# Fitting a minibinder to a Hahella DUF309 protein

The target is a DUF309 domain-containing protein from Hahella, and the sequence used here may be just one domain of it. The site is mostly helical, with aliphatic and aromatic side chains set among polar ones.

Target sequence: MRFLCPTHEEWYSLQPEEELVNNWMHWMHLSGCYYQNSQWNRALPYIGSSFDLARLLLSRQGEERKTAITLLTLSGIYLSNVFHHMGDEVESNKVLNIACEYLARFSEPATNSSVMQCMSCLSDTRAHDMFVAHHLNMPLARRSSSQATH

Starting minibinder, 94 residues: RRFRLVFDSRSLRFLAFFNQFFRPLLGNIYLVREGDRYFLVDDDGRLLSEVDLESRDDLSDDDEEELFRRLREIFLREIRRMESFEDFIRRFLR

Backbone model:
């Protein structure tokens, strides 16, 4: 899955890291109204492009590695969640697998397992509830659980 | 106490959309003013940054770009202050 075309990816590969961060934030912010209004199909290209930028930024292994890990994690969580809301669990899981692969390949070993664990917990509705209860003191929106058992 | 919250609909909507995605890291950020000067503050009222806005009534496109630039600087500053990614994750999940 890729949201940036090869021309845009090449152009961003030549830009300063600051430009990638700025554009990541800009696209995430533009997606906000669609995400807030549950217009998942319209949010998808913005969040997806941000995810691709974060992958590009992390693959550079430059000075902004912590930033790249953060951006990849956030956009990965929201992109996976968009696919989940669209009923596309295959692409939802694929996003998380791609994010974990990039983190494992381009992150230092000490940070890799923590990020992979957090992304796994946050992408699974059941793991999200447990994870937030253990790590965030924030109320969760009540959800009808579609998982009946297990 | 000398700060006044900026209430115009464009600035409120801009920050609401920004906060939608960045609250796990930054908390909520608000635009406030003191006289002709504008500032970004957090939920505790702590001063995060001054912003150089030119419009008096509503945000212009140039003003939104300046807000984004300052918000990006705040975001990067918080990431750089973290000693390890585990510290970031703990804040993100707090």
């Amino acid at each position: 899955m890729r949201f940036l075309c090869p021309t845009h990816e090449e152009w961003y590969s030549l830009q300063p890291e600051e430009e990638l961060v700025n554009n990541w934030m800009h696209w995430m912010h533009l997606s906000g109204c669609y995400y807030q209004n549950s217009q998942w199909n319209r949010a998808l290209p913005y969040i997806g492009s941000s995810f691709d930028l974060a992958r590009l930024l992390l693959s550079r292994q430059g000075e902004e590695r912590k930033t790249a890990i953060t951006l990849l994690t956030l956009s990965g969580i929201y992109l996976s969640n968009v696919f989940h809301h669209m009923g596309d669990e295959v692409e939802s899981n694929k996003v998380l697998n791609i994010a974990c692969e990039y983190l494992a390949r381009f992150s230092e070993p000490a940070t890799n397992s923590s990020v992979m664990q957090c992304m796994s917990c946050l992408s699974d509705t059941r793991a999200h509830d447990m994870f937030v209860a253990h790590h965030l003191n924030m109320p969760l929106a009540r959800r009808s659980s579609s998982q009946a058992t297990h | 106490r000398r700060f006044r919250l900026v209430f115009d609909s464009r600035s409120l909507r801009f920050l609401a959309f920004f906060n939608q995605f960045f609250r796990p890291l930054l908390g909520n950020i608000y635009l406030v003013r003191e006289g002709d000067r504008y500032f970004l503050v957090d939920d505790d009222g702590r001063l995060l940054s001054e912003v150089d806005l030119e419009s008096r009534d509503d945000l212009s496109d140039d003003d939104e770009e300046e807000l984004f630039r300052r918000l990006r600087e705040i975001f990067l500053r918080e990431i750089r202050r973290m000693e390890s990614f585990e510290d970031f994750i703990r804040r993100f999940l707090r």

All structures and changes in binding described here are computed predictions, not measurements. Each step makes one substitution in the baseline, meaning the best design so far, and is compared with it. The first baseline is the starting design, which cannot be placed reliably on the target.

## Step 1: Arg23 to Gly

Binder Arg23, in helix 1, has no dependable contacts to inspect. With glycine there, the design ranks worse and remains unplaced. Glycine's flexibility may destabilize the helix.

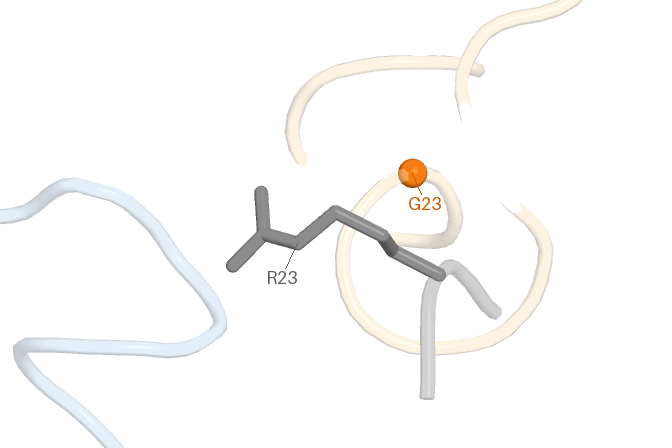
Arg23 to Gly, with the old side chain gray and the new residue orange; target residues, blue in close-ups, are too distant to appear here. Only one of the repeated predictions is pictured each time, with dashes for its possible hydrogen bonds; the description keeps to bonds found in a majority of the models.

## Step 2: Arg80 to Leu

Leucine replaces a charged residue in binder helix 2 whose partners are unknown. The predicted effect is negative. No trustworthy interface emerges to explain why.

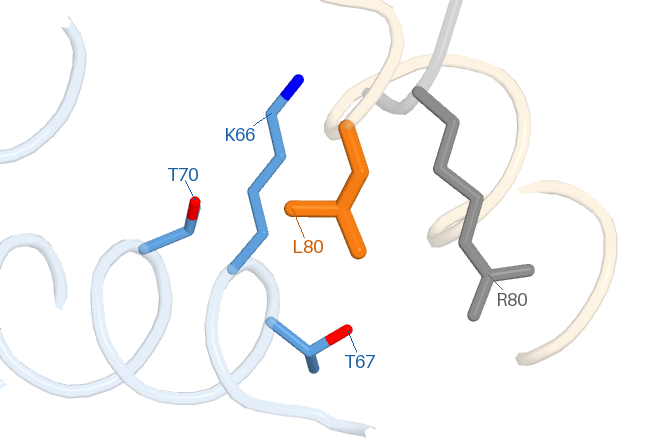
Arg80 to Leu, with the old binder overlaid on the new pose near target Lys66, Thr67 and Thr70.

## Step 3: Phe14 to Leu

Phe14 in binder helix 1, also without assignable contacts, trades its ring for a smaller hydrophobic group. This ranks worse. The binder's position stays uncertain, and so does the cause.

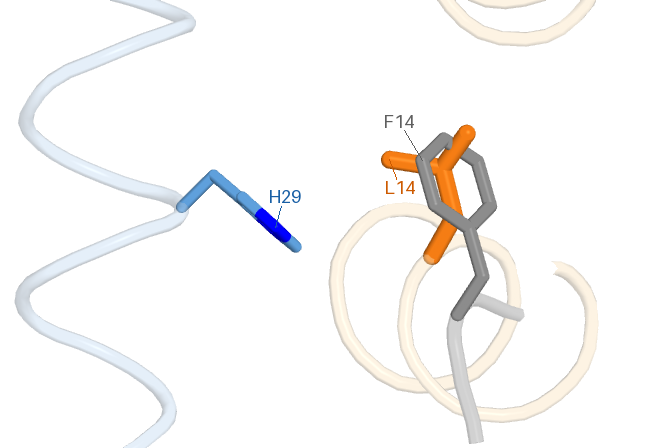
Phe14 to Leu beside target His29, with the old binder superposed on the new pose.

## Step 4: Ile79 to His

In binder helix 2, Ile79 has no established partners and becomes the more polar histidine. The variant ranks worse, again without a settled pose. The position may prefer a nonpolar side chain.

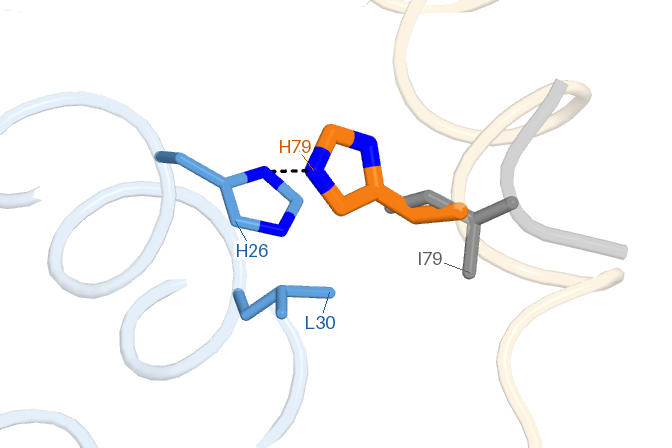
Ile79 to His near target His26 and Leu30, with the old binder overlaid on the new pose.

## Step 5: Phe14 to Ile

Binder Phe14, its contacts still undefined, now becomes isoleucine. The ranking is essentially unchanged, and docking remains uncertain. The ring seems dispensable at this stage, though no contacts explain why isoleucine fares differently from leucine.

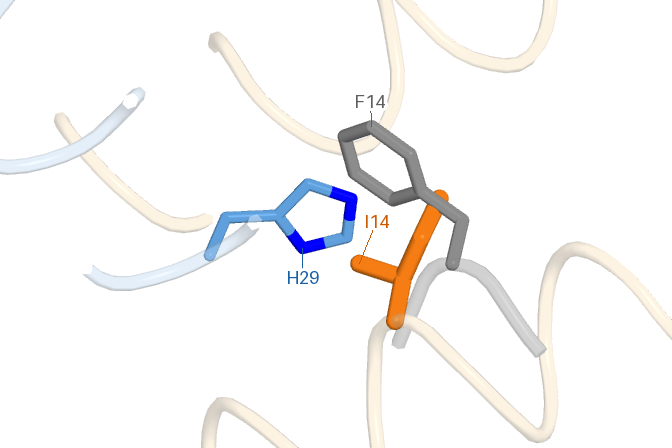
Phe14 to Ile beside target His29.

## Step 6: Glu83 to Tyr

Glu83, an acidic binder loop residue with no known partner, gives way to an aromatic one. The effect is predicted to be negative, with no reliable complex to suggest a reason.

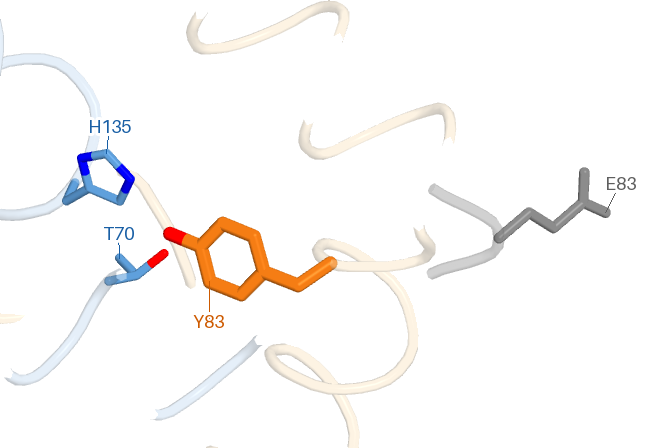
Glu83 to Tyr near target Thr70 and His135, with the old binder aligned to the new pose.

## Step 7: Met82 to Asp

Next door in the loop, binder Met82 likewise lacks defined contacts. Swapping it for short, charged aspartate ranks worse. Losing hydrophobic bulk could matter, but the pose is too uncertain to tell.

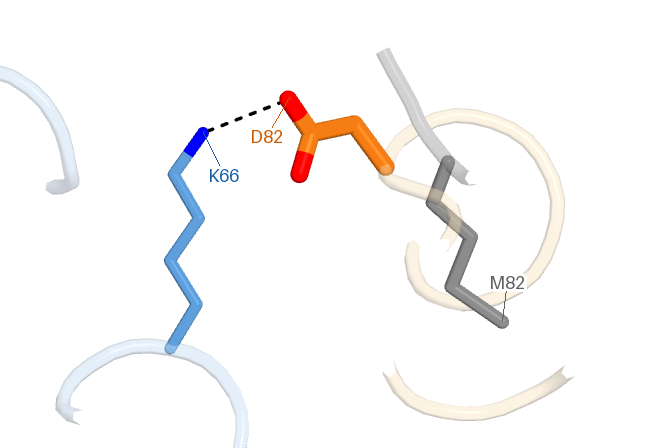
Met82 to Asp beside target Lys66.

## Step 8: Phe68 to Arg

Arginine replaces Phe68 of binder helix 2, whose partners are unresolved. The design ranks worse and finds no clear placement. Perhaps the charge disrupts packing that the ring supports. The starting design is still the baseline.

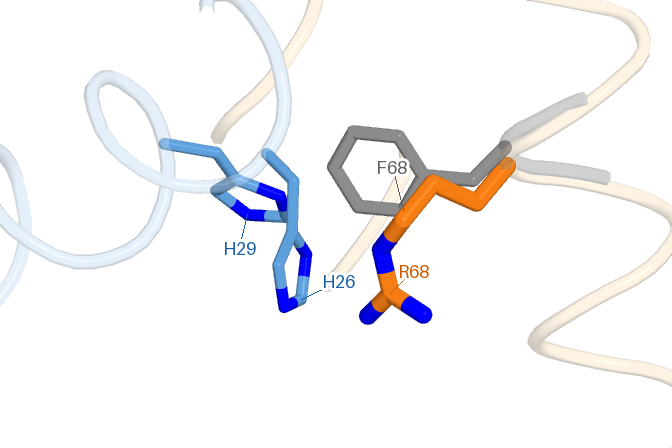
Phe68 to Arg near target His26 and His29, with the old binder overlaid on the new pose.

## Step 9: Ile89 to Leu

Ile89 in binder helix 3, with no assignable contacts, becomes its isomer leucine. The predicted effect is large and positive, and this becomes the baseline.

The binder now has a credible pose, with Leu89 resting against target Ser114, Val115 and Cys118. Leucine branches farther from the backbone than isoleucine and generally suits helices better. It may therefore both steady helix 3 and fit this patch of small side chains more closely.

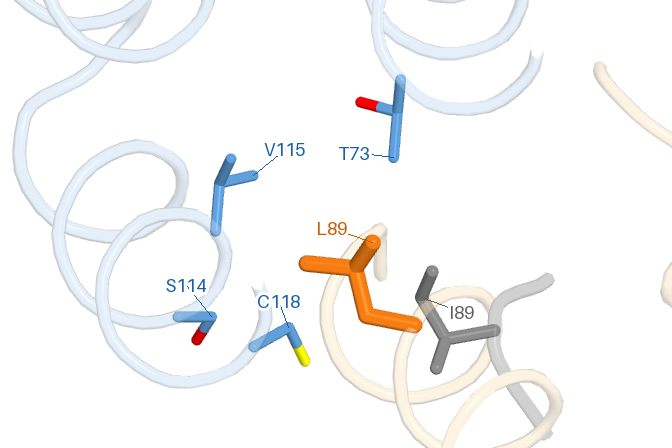
Ile89 to Leu among target Thr73, Ser114, Val115 and Cys118.

## Step 10: Phe92 to Arg

Binder Phe92, a turn along helix 3, nestles against target Leu74, Ile77 and Phe131. With arginine in its place, the design ranks far worse. The defined pose disappears, plausibly because these nonpolar neighbors cannot compensate for burying a charge.

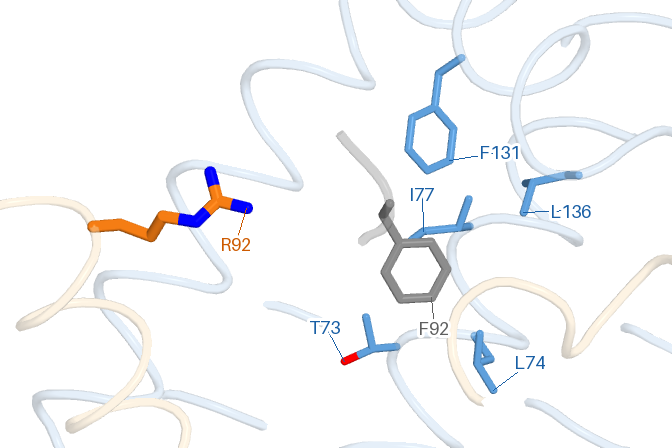
Phe92 to Arg, with the variant overlaid on the earlier pose near target Leu74, Ile77 and Phe131.

## Step 11: Phe18 to Gln

Phe18 in binder helix 1 only grazes target Met25 and His29. Changing it to polar glutamine has a strongly negative predicted effect, and the binder can no longer be placed reliably. Such light contacts do not explain the size of the drop; the ring may also support the binder's own fold.

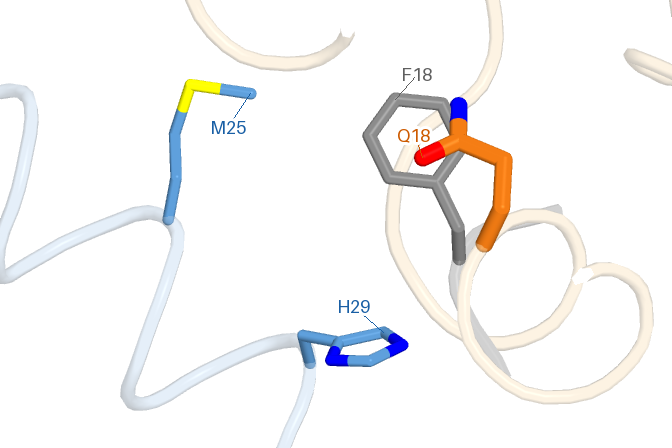
Phe18 to Gln near target Met25 and His29, with the variant aligned to the earlier pose.

## Step 12: Phe21 to Ile

Binder Phe21, in helix 1, touches target Met28, Ser31, Gly32, Tyr35, Ile47 and Tyr78, with a backbone hydrogen bond to Tyr78. Isoleucine here ranks better and joins Leu89 in the baseline.

Ile21 keeps the hydrogen bond and the packing with Met28, Gly32 and Tyr78. The pose shifts: binder Pro24 gains target Phe131, while binder Phe88 leaves target Leu74 and binder Leu89 leaves target Ser114 and Val115. The smaller side chain may let the whole binder seat more favorably, even as some contacts go.

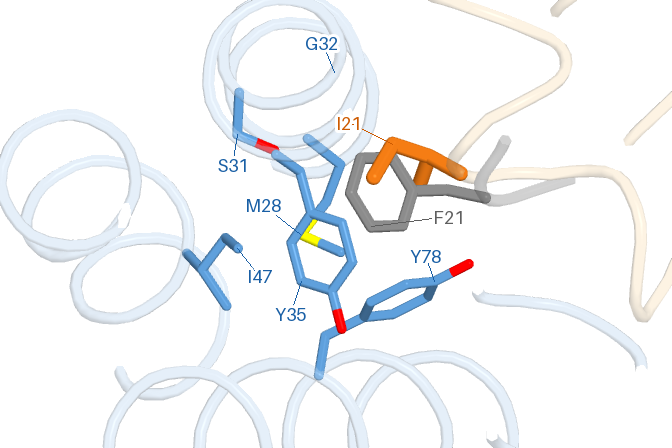
Phe21 to Ile among target Met28, Ser31, Gly32, Tyr35, Ile47 and Tyr78.

## Step 13: Phe92 to Arg

In the shifted pose, binder Phe92 leans on target His135, and arginine is tried in this new setting. It ranks far worse. Reliable docking is lost again, suggesting that a flexible, charged chain cannot stand in for the ring in either pose.

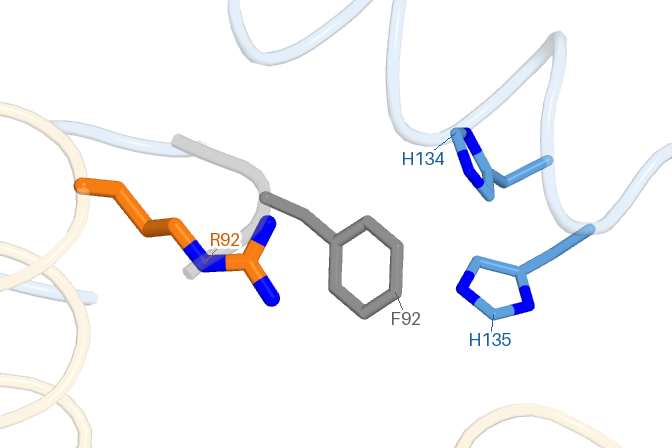
Phe92 to Arg near target His134 and His135, with the variant superposed on the earlier pose.

## Step 14: Phe92 to Tyr

Binder Phe92, still against target His135, gains a hydroxyl to become tyrosine. The predicted effect is about neutral, so phenylalanine stays.

Tyr92 contacts target Ile77 and Phe131 and makes a backbone hydrogen bond with His135. Elsewhere, binder Pro24 loses target His135, and binder Arg80 loses its salt bridge to target Glu64. These changes may cancel out. The contrast with arginine suggests that an uncharged ring suits this position.

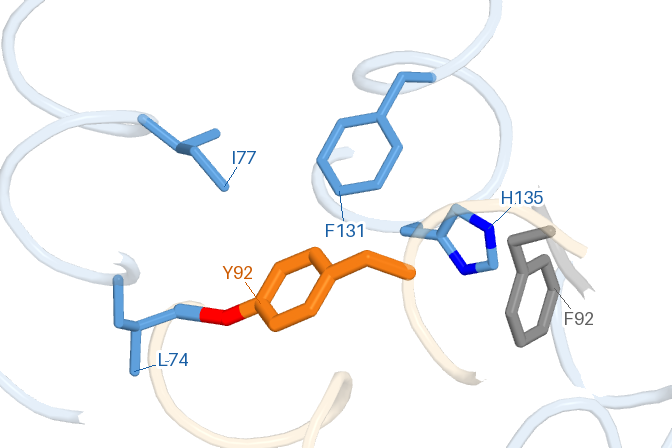
Phe92 to Tyr near target Leu74, Ile77, Phe131 and His135, with the old binder overlaid on the new pose.

## Step 15: Phe17 to Ala

Phe17 in binder helix 1 lies against target Gly32 and Cys33. Trimming it to alanine has a positive predicted effect, and the substitution is carried forward.

Ala17 reaches the same residues with just a methyl group. Binder Leu89 regains target Val115 and binder Phe92 picks up target Ile77 and Leu122, although binder Phe18 loses target Met25. Small residues facing glycine often let helices approach closely, so removing the ring may relieve crowding and help helix 3 settle too.

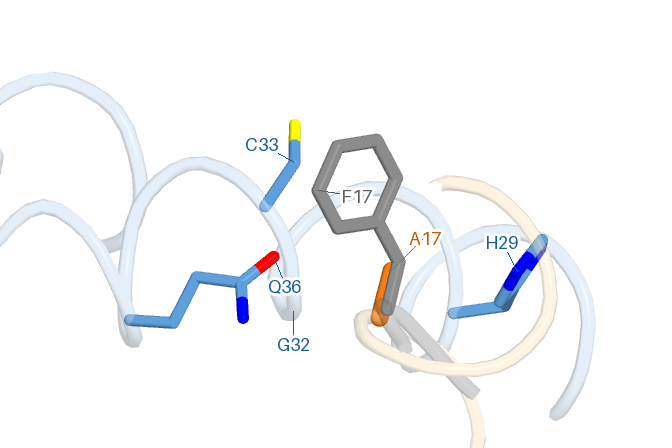
Phe17 to Ala facing target His29, Gly32, Cys33 and Gln36.

## Step 16: Ile79 to Val

Binder Ile79 touches target Lys66, Thr67 and Thr70, with a backbone hydrogen bond to Lys66. Shortened to valine, it ranks about the same, and the baseline keeps isoleucine.

Val79 retains both threonines but loses Lys66, and binder Met82 also loses its backbone hydrogen bond to that lysine. These particular links appear to matter little when a nonpolar side chain still covers the threonines.

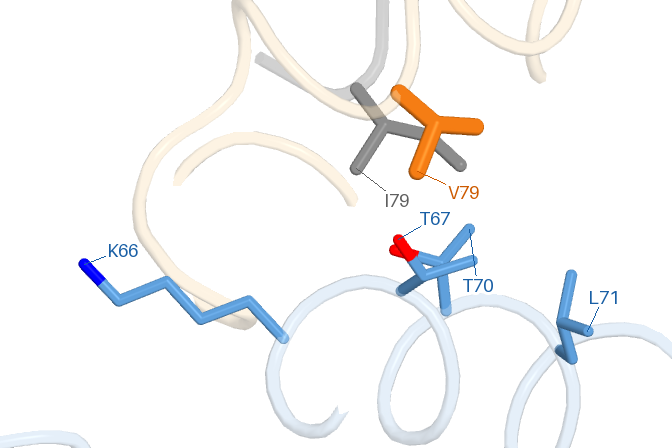
Ile79 to Val near target Lys66, Thr67, Thr70 and Leu71.

## The resulting design

The best design combines Ile89 to Leu, Phe21 to Ile and Phe17 to Ala. It ranks far better than the start and has a confidently predicted interface.

Final sequence: RRFRLVFDSRSLRFLAAFNQIFRPLLGNIYLVREGDRYFLVDDDGRLLSEVDLESRDDLSDDDEEELFRRLREIFLREIRRMESFEDFLRRFLR

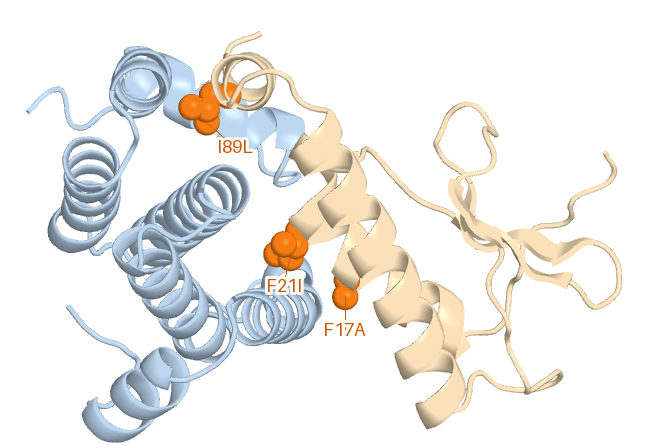
The final complex, with the target pale blue, the binder pale orange and the side chains changed from the start shown as orange spheres.

## What this target wants from a binder

The predictions favor a largely hydrophobic interface with carefully sized side chains. On binder helix 3, they favor leucine at 89 against target Val115 and Cys118, and an aromatic ring at 92 by target Ile77 and Phe131. On helix 1, they prefer less bulk opposite target Gly32: alanine at 17 and isoleucine at 21.

Binder helix 2 completes the modelled interface, with Phe68 against target Met25, His26 and His29, and either isoleucine or valine at 79 against target Thr67 and Thr70. Binder Phe22, Phe75 and Phe85 also make contact, though their roles are untested.

Above all, the predictions argue against arginine at binder position 92 and glutamine at 18, where phenylalanine is favored despite its modest contact. Gly23, Arg68, His79 and Asp82 in the binder are among the other disfavored choices, on weaker evidence from designs without a reliable pose.